The target is the energy transducer TonB from Runella zeae: MNSSFSKLFFLGLFVAYFGTIMRCLSQTEMVFLRVETPPQFVGGQDSLTVYLKNNLRYPTQAYQAKITGKVMVRFVVGSNGEISKSEIISGIGYGCDEEALRVVTLFPKWVPGRQSGKNVAVQQILPIEFALD
The starting binder is an antibody Fv, heavy-chain then light-chain, each numbered sequentially: VH: QVQLQQSRAELARPGASVKMSCKASGYNFLYVNMQWVKQRPGQALEWIGYIAPKFDSTKNNQKFKDKATLTADKSSSTAYMQLSSLTSDDSAVYYCARYYLEYEYWGQGTTLTVSS VL: DIVLTQSPAILSVTPGDSVSLSCRASQSISSSLHWYQQRSHESPRLLITYASSRASGIPSRFSGNGSGTDFTLNINSVETEDFGMYFCQQEKTLPFTFGGGTKLEIK

Predicted structure:
């Protein structure tokens, strides 16, 4: 009797506690490295190229020093398409690394990656090119 | 040449809403982010947020999420900001701005006065 | 939110003086710090990007330095056109934020 009552009461607490833990874990969604369908910028690679051409600032010191190259940015495309956790993996300096991070931080939503018929969060590594024409 | 032409000054009552505009020319409006900034008289600038017009995508400073609604009309190359539930704290100059290459372009500002 | 603290609030100088304006961030923003000038009744004007890069058309008497949390705008030999407000801005972390400003005024 006492043991059965105690188990039922603790089971209720564990269910409520477990439900709270599941909510906390769901705020930090699992991030995939590879998926069946990778995330995409809306409109694909051509749209991304046009977007970067129009939104990337060329830092003045890099422009004047004729610095060109690619800044490698890692970020997460969430299951809802939102961009998060952006960071520089490989840079070229002269303010370009900070600018590449800014542009990625401001990305509109991407088309999320898909795995087994579901939208999932996926890590991306994107080269952001600084070129002089 | 890039130009950002903002709408005329507004006078409004507390509790009302206003919608101000920023008409862009000289660049590809659809692909360039448009930022909005608030400045109360004699005070610092505040970043309100931005819109990516082609994608109808916005990112707002959390402080303004229930105050400012950012939209764009792609056919007229015009960005809009609607301010709702106006109070005297909303009295300010509002700027639209965008960056292209090594230049930053600002509109001339729209002054909003909220008075009883 | 990242707080930018500018000092001094007011700086009174005579044309020809050289001055330094301070901006301190509440956490590291690496070099994602920009400086703006705003003359009375005008839109802001970008002076310095990424802590140290002069924007196009900005005179060489303006220079910037710093990284992390402490940043400085230098104006060598202030000219009469330089009087006005100066703001720093960070663009590392959303929401982007501005400092409270330094007013540069004629003594």
């Amino acid at each position: 009797m006492n043991s059965s009552f105690s188990k039922l009461f603790f089971l209720g607490l564990f269910v409520a506690y477990f439900g709270t833990i599941m909510r906390c874990l769901s705020q930090t969604e699992m991030v995939f490295l590879r998926v069946e369908t990778p995330p995409q910028f809306v409109g694909g690679q051509d749209s991304l190229t046009v977007y970067l051409k129009n939104n990337l600032r060329y830092p003045t010191q890099a422009y004047q020093a004729k610095i060109t190259g690619k800044v490698m940015v890692r970020f997460v495309v969430g299951s809802n398409g939102e961009i998060s956790k952006s960071e520089i993996i490989s840079g070229i300096g002269y303010g370009c690394d900070e600018e590449a991070l800014r542009v990625v931080t401001l990305f509109p939503k991407w088309v999320p990656g898909r795995q087994s018929g579901k939208n999932v969060a996926v890590q991306q590594i994107l080269p952001i090119e600084f070129a002089l024409d | 040449q890039v130009q950002l032409q903002q709408s005329r000054a507004e006078l409004a009552r507390p509790g009302a809403s206003v919608k101000m505009s920023c008409k862009a020319s000289g660049y590809n409006f659809l692909y360039v982010n448009m930022q909005w900034v608030k400045q109360r008289p004699g005070q610092a600038l505040e970043w309100i947020g931005y819109i990516a017009p082609k994608f109808d995508s916005t990112k707002n400073n959390q402080k303004f999420k229930d105050k400012a609604t950012l939209t764009a009309d792609k056919s007229s190359s015009t960005a809009y900001m609607q301010l709702s539930s106006l109070t005297s704290d909303d009295s300010a100059v509002y700027y639209c701005a965008r960056y292209y290459l090594e230049y930053e372009y600002w509109g001339q500002g729209t002054t909003l006065t909220v008075s009883s | 939110d990242i707080v930018l603290t500018q000092s001094p609030a007011i700086l009174s100088v005579t044309p020809g003086d050289s001055v330094s304006l301070s901006c301190r961030a509440s956490q590291s923003i690496s070099s994602s710090l920009h400086w703006y000038q705003q003359r009375s009744h005008e839109s802001p004007r970008l002076l310095i990007t990424y802590a140290s890069s002069r924007a196009s058309g900005i005179p060489s008497r303006f220079s910037g330095n710093g990284s992390g949390t402490d940043f400085t705008l230098n104006i060598n030999s202030v000219e009469t056109e330089d009087f006005g407000m100066y703001f720093c801005q960070q663009e590392k972390t959303l929401p982007f934020t501005f400092g409270g400003g330094t007013k540069l005024e004629i003594k």
Every structure here, and every gain, loss or tie, is a computer estimate, not a laboratory measurement.

## Heavy-chain Y99M with light-chain Y50K and F96N

Give me a call on heavy-chain Y99M together with light-chain Y50K and F96N: keep, cut, or indifferent?

Cut; binding is predicted to be much worse, and the starting design remains the current lead. Heavy-chain Y99, in CDR-H3, packs against target R57. Light-chain Y50, in CDR-L2, lies over target P59, G95, E98 and E99 and hydrogen-bonds to E99, while F96, in CDR-L3, packs on target L106. With all three replaced, the model finds no dependable placement. Lysine's charge could suit E98 and E99, but the variant gives up three aromatic rings at once, a likely cost that can't be divided among the edits.

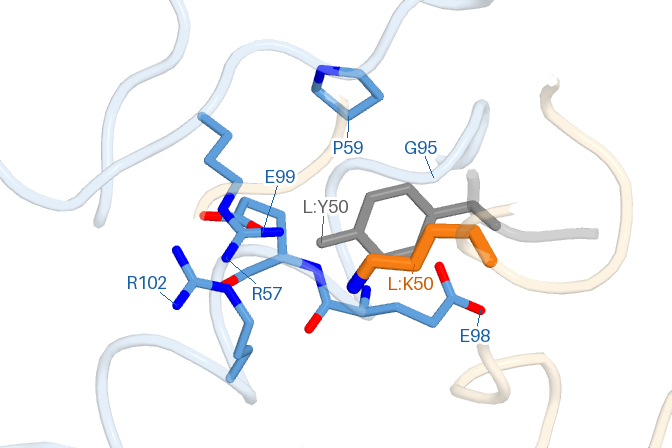
Light-chain Y50K, old side chain gray and new one orange, with target R57, P59, G95, E98, E99 and R102 in blue. The close-ups each come from a single predicted structure, whose polar contacts are dashed; the discussion ignores those that don't recur across predictions.

## Light-chain K92R

I'd be much obliged if you could tell me whether light-chain K92R improves the affinity of this binder for the target.

No, affinity is predicted to hold about steady, so the edit is not carried forward. K92, in CDR-L3, has no lasting contact with the target. R92 reaches target L101 and packs there, while light-chain S53 loses its packing on target Q61. Both side chains are positively charged, so the edit mainly changes shape and reach; the small gain and small loss may simply offset each other.

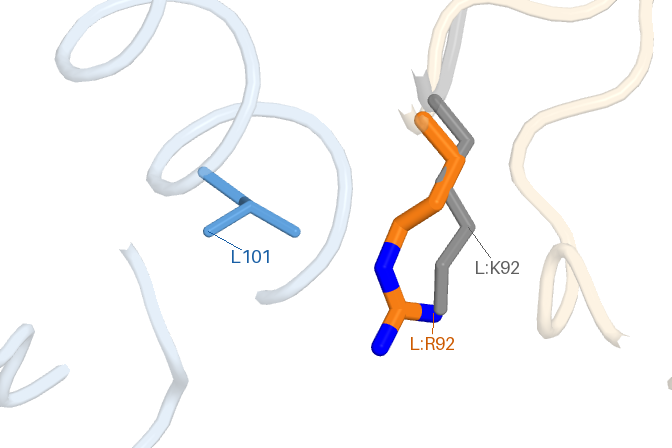
Light-chain K92R beside target L101.

## Heavy-chain A52D

Is heavy-chain A52D likely to make the binder stickier toward the target?

No, it is predicted to be far less sticky, and the current lead stands. A52, in CDR-H2, only grazes target P108, so there is little contact to lose. Even so, the modelled complex loses its reliable pose once aspartate is there. A plausible reason is that this spot beside a nonpolar proline tolerates a small, neutral side chain but not a larger, charged one.

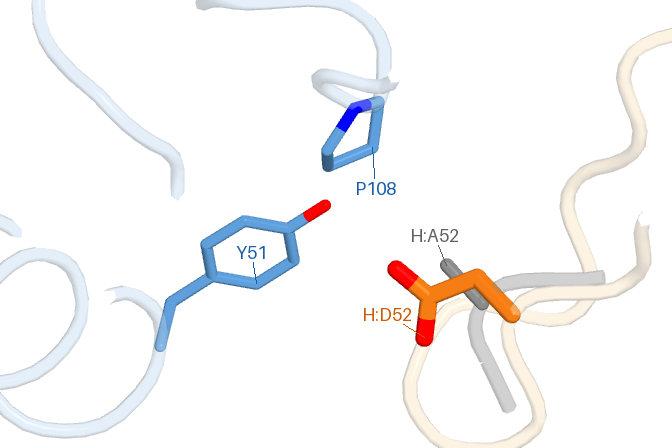
Heavy-chain A52D with target Y51 and P108.

## Heavy-chain N33Y

If we introduced heavy-chain N33Y, should we expect the binder to improve?

No, expect a steep predicted decline; the current lead is unchanged. N33, in CDR-H1, packs on target Y51 and hydrogen-bonds to it through its side chain, while its backbone hydrogen-bonds to target N55. With tyrosine, no trustworthy pose survives. Tyrosine can still form hydrogen bonds, so its much greater bulk is the likelier problem.

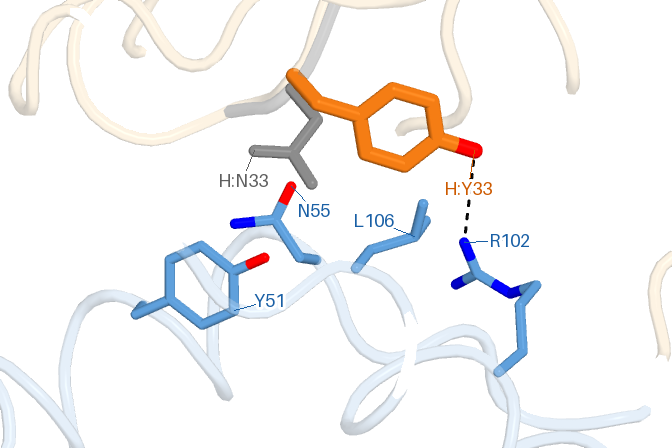
Heavy-chain N33Y with target Y51, N55, R102 and L106.

## Heavy-chain N33M

Is heavy-chain N33M, at the same position, harmful or helpful?

Harmful, apparently: binding is predicted to be worse, though not as drastically as with tyrosine, and the current lead stays. M33 fits, packs on target Y51, N55 and L106, and keeps the backbone hydrogen bond to N55. What goes is the side-chain hydrogen bond to Y51, which methionine can't replace; light-chain S53 also loses one to target Q61. The extra packing seems not to repay the lost polar contact.

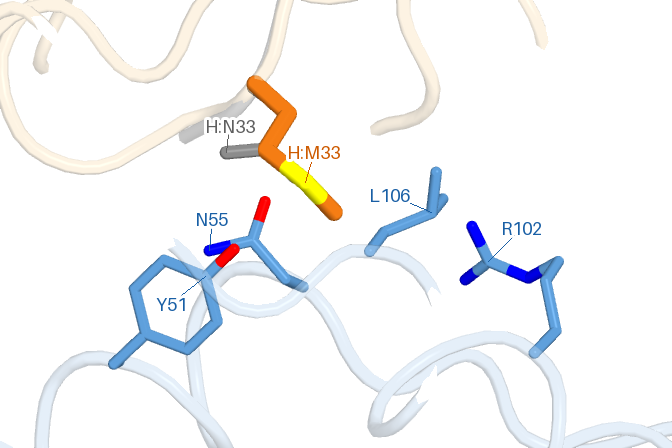
Heavy-chain N33M with target Y51, N55, R102 and L106.

## Heavy-chain S57A

Give me a call on heavy-chain S57A: keep, cut, or indifferent?

Keep; binding is predicted to improve, and this variant becomes the current lead. S57, in CDR-H2, packs on target P108, whereas A57 touches it only lightly. Nearby, heavy-chain K59 gains a hydrogen bond to the backbone of target F107, but F55 loses its packing on target Y51 and P108. The contacts point both ways and don't settle the matter. One possibility is that alanine, lacking serine's polar hydroxyl, is more at ease beside proline.

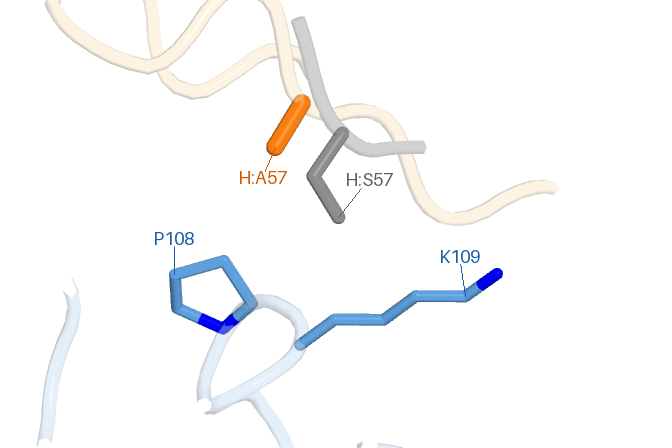
Heavy-chain S57A with target P108 and K109.

## Heavy-chain Y100G and L101G with light-chain K92R

I'd be much obliged if you could tell me whether heavy-chain Y100G and L101G, joined by light-chain K92R, improve the affinity of this binder for the target.

Yes, affinity is predicted to improve, and all three edits enter the current lead. Heavy-chain Y100 and L101, in CDR-H3, make only glancing contact with the target, and so do their glycine replacements. Heavy-chain Y99 moves its packing from target R57 to L106, F55 regains Y51, and K59 trades its salt bridge with target E82 and its packing on L106 for a hydrogen bond to the backbone of T105. Light-chain R92 again packs on target L101. As K92R alone was roughly neutral in the earlier background, the glycines may matter more, perhaps by removing bulk that earned little, but the trio isn't separated.

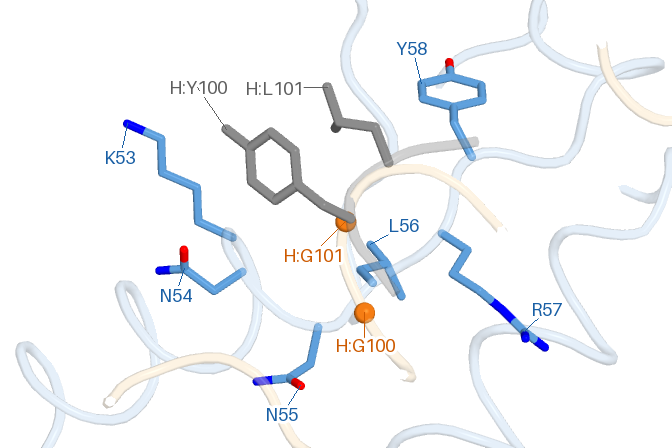
Heavy-chain Y100G and L101G with target K53, N54, N55, L56, R57 and Y58.

## Heavy-chain Y103L with light-chain S53A

Is the pair heavy-chain Y103L and light-chain S53A likely to make the binder stickier toward the target?

No, it is predicted to be less sticky, and the current lead holds. Heavy-chain position 103, in CDR-H3, has no steady target contact before or after. Light-chain S53, in CDR-L2, packs on target Q61 and hydrogen-bonds to its backbone; A53 keeps the packing but has no polar group for the bond. That loss is a reasonable suspect, though Y103L could also contribute.

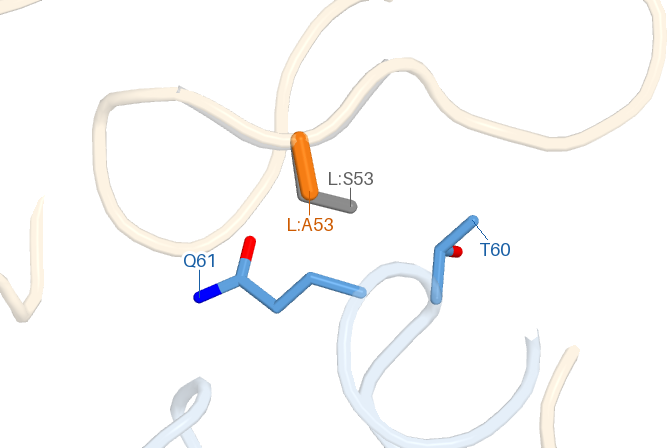
Light-chain S53A with target T60 and Q61.

## Heavy-chain Y31T with light-chain S53D

If we introduced heavy-chain Y31T and light-chain S53D, should we expect the binder to improve?

No, expect a large predicted decline; neither edit is kept. Heavy-chain Y31, in CDR-H1, packs on target V50 and N54, with a backbone hydrogen bond to N55. Light-chain S53 still holds target Q61. After the change, the modelled interface can't be placed with confidence. Threonine is smaller and has no aromatic ring, and aspartate brings a charge where serine was neutral; either could hurt, and the pair can't be untangled.

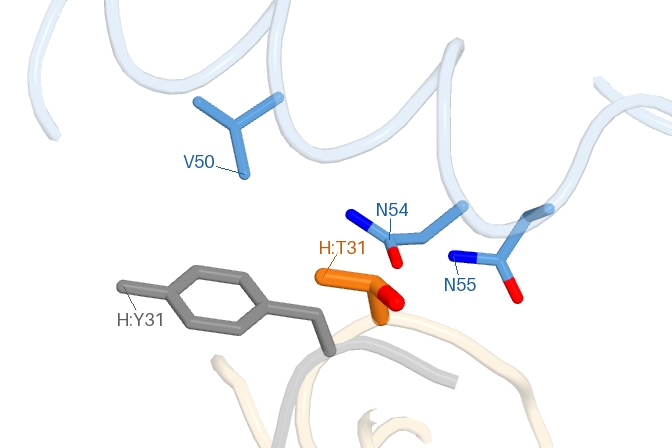
Heavy-chain Y31T, laid onto the earlier design's pose, with target V50, N54 and N55.

## Light-chain F96G

Is light-chain F96G harmful or helpful?

Harmful, apparently: binding is predicted to be worse, and F96 stays in the current lead. The phenylalanine packs on target L106, while glycine makes no steady contact. Heavy-chain K59 regains its salt bridge with target E82 and its packing on L106, but loses its hydrogen bond to the T105 backbone, and heavy-chain Y99 lets go of L106. Here the edit stands alone, and the likely reason is the loss of a large nonpolar ring against a nonpolar leucine.

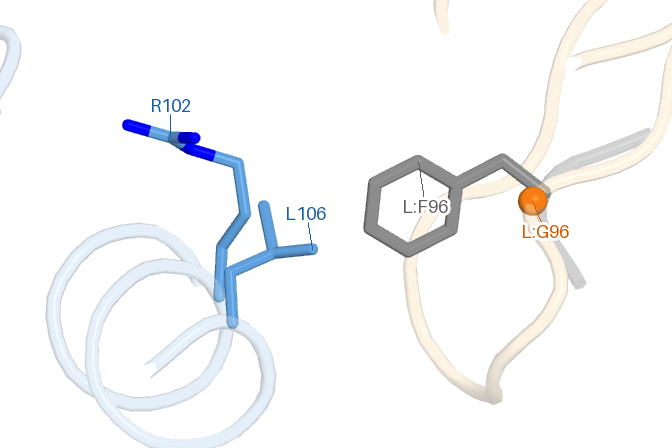
Light-chain F96G with target R102 and L106.

## Heavy-chain Y50E and G101S with light-chain S52H

Give me a call on heavy-chain Y50E and G101S with light-chain S52H: keep, cut, or indifferent?

Cut; binding is predicted to worsen, and the current lead remains. Heavy-chain Y50, in CDR-H2, packs on target L106 and hydrogen-bonds to its backbone; E50 keeps only the packing. S101 merely brushes target R57 and Y58, and light-chain H52, in CDR-L2, loses a faint touch on Q61. Heavy-chain K59 again swaps its T105 bond for E82 and L106. A charged glutamate may suit nonpolar L106 less well than an aromatic ring, but three edits share the result.

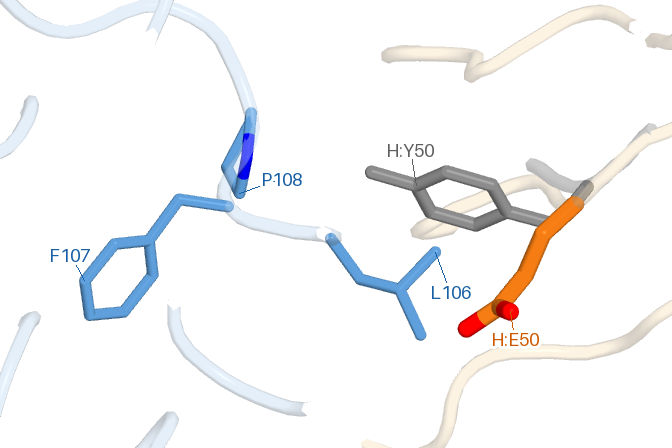
Heavy-chain Y50E with target L106, F107 and P108.

## Light-chain S31D, E91K and L94Q

I'd be much obliged if you could tell me whether light-chain S31D, E91K and L94Q improve the affinity of this binder for the target.

No, affinity is predicted to drop sharply, and the current lead is untouched. S31, in CDR-L1, packs on target E98. In CDR-L3, E91 forms a salt bridge with target R57 and packs on R102, and L94 packs on T105. The variant has no credible pose. Charge offers a likely explanation: D31 would put negative near negative E98, and K91 positive near positive R57. The share of each edit, L94Q included, is unknown.

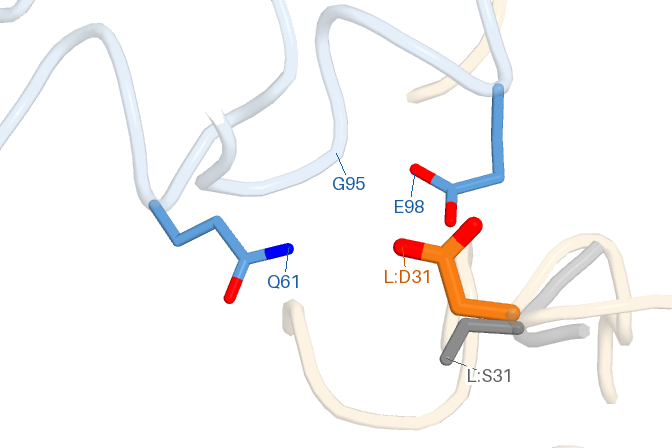
Light-chain S31D, laid onto the earlier design's pose, with target Q61, G95 and E98.

## Heavy-chain N33D and Y99W with light-chain S53T

Are heavy-chain N33D and Y99W, with light-chain S53T, likely to make the binder stickier toward the target?

No, they are predicted to make it far less sticky; the current lead stays. Heavy-chain N33 bonds to target Y51 and N55, Y99 now packs on L106, and light-chain S53 holds Q61. None of these contacts can be relied on in the variant, whose placement is uncertain. Aspartate adds charge, while tryptophan and threonine add bulk; any of these might upset the fit, and nothing isolates the culprit.

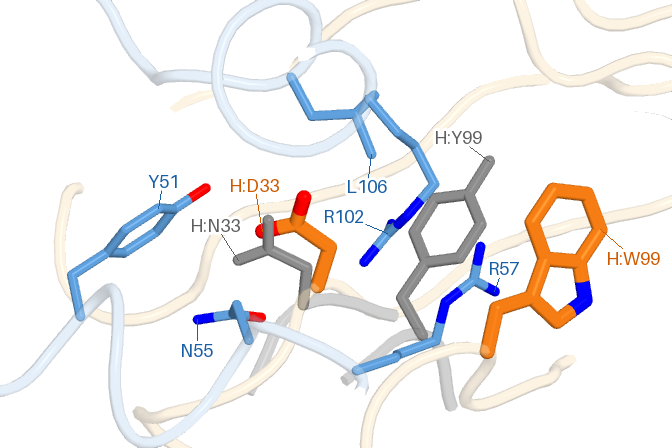
Heavy-chain N33D and Y99W, laid onto the earlier design's pose, with target Y51, N55, R57, R102 and L106.

## Heavy-chain Y50H with light-chain S52T

If we introduced heavy-chain Y50H and light-chain S52T, should we expect the binder to improve?

No, expect no meaningful change by prediction, so the current lead is kept. H50 still packs on target L106 but loses the hydrogen bond to its backbone. Light-chain T52 gains one to target Q61, and heavy-chain K59 once more exchanges its T105 bond for E82 and L106. Histidine, like tyrosine, is aromatic, which may help it stand in here, with the new Q61 bond perhaps offsetting the lost one.

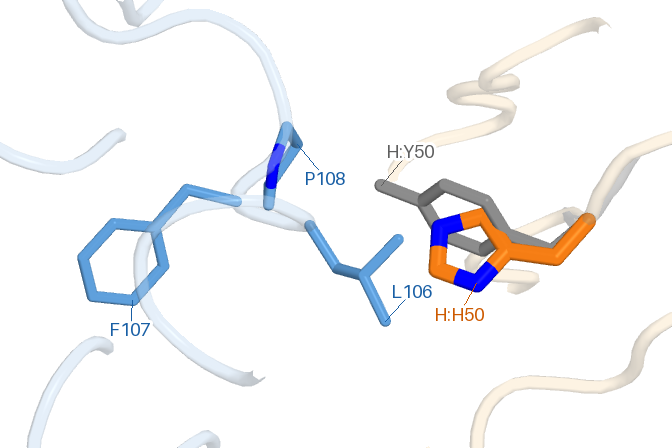
Heavy-chain Y50H with target L106, F107 and P108.

## Heavy-chain N28D with V32S

Is the heavy-chain pair N28D and V32S harmful or helpful?

Helpful, apparently: binding is predicted to improve, and the pair joins the current lead. Both positions are in CDR-H1. D28 packs on target N54, which N28 barely met, while S32 only skims N54 and N55 where V32 had packed on N54. Around them, heavy-chain Y31 adds packing on target Y51, N33 adds N55, and R98 gains a hydrogen bond to the N54 backbone. Polar side chains may suit this asparagine-rich patch better than valine, though the two edits aren't separated.

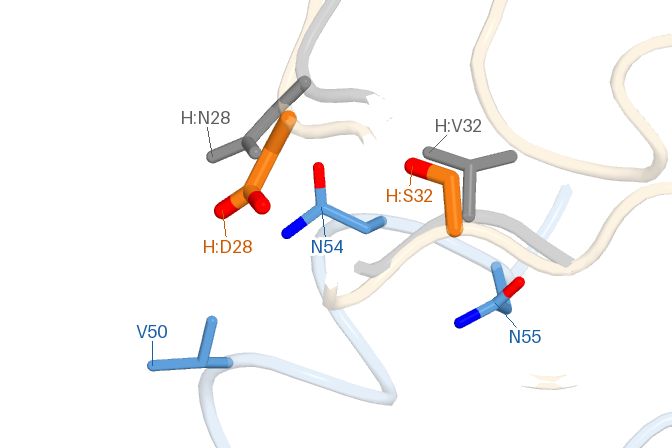
Heavy-chain N28D and V32S with target V50, N54 and N55.

## What this target wants from a binder

The last lead is the best overall, predicted to be far better than the start. It carries heavy-chain N28D, V32S, S57A, Y100G and L101G, plus light-chain K92R: VH: QVQLQQSRAELARPGASVKMSCKASGYDFLYSNMQWVKQRPGQALEWIGYIAPKFDATKNNQKFKDKATLTADKSSSTAYMQLSSLTSDDSAVYYCARYGGEYEYWGQGTTLTVSS VL: DIVLTQSPAILSVTPGDSVSLSCRASQSISSSLHWYQQRSHESPRLLITYASSRASGIPSRFSGNGSGTDFTLNINSVETEDFGMYFCQQERTLPFTFGGGTKLEIK

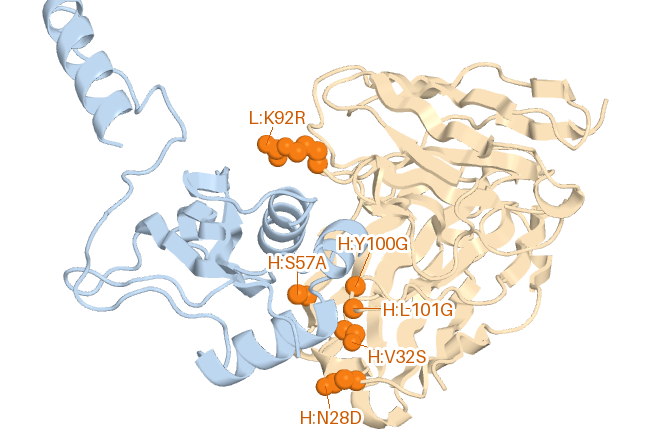
The whole final complex, target pale blue and binder pale orange, with the side chains that differ from the start as orange spheres.

The predictions favor a heavy-chain CDR-H1 that meets target Y51, N54 and N55 with Y31 and a polar, modestly sized N33. Bulky tyrosine and nonpolar methionine each fail at 33 when tried alone. Around target L106, they favor aromatic side chains: light-chain F96, supported by its own single edit, and, less certainly, heavy-chain Y50 and Y99. Beside target P108, small and neutral works best: alanine at heavy-chain 52 and 57.

On the light chain, keep E91 opposite target R57, Y50 over P59, G95, E98 and E99, and S53 on Q61, though edits at all three were tested only in combination. Avoid placing negative charge near E98 or positive charge near R57. Glycines at heavy-chain 100 and 101 are favored as part of a group. Finally, don't judge an edit by contact alone: A52 barely meets the target, yet changing it to aspartate is predicted to be very costly.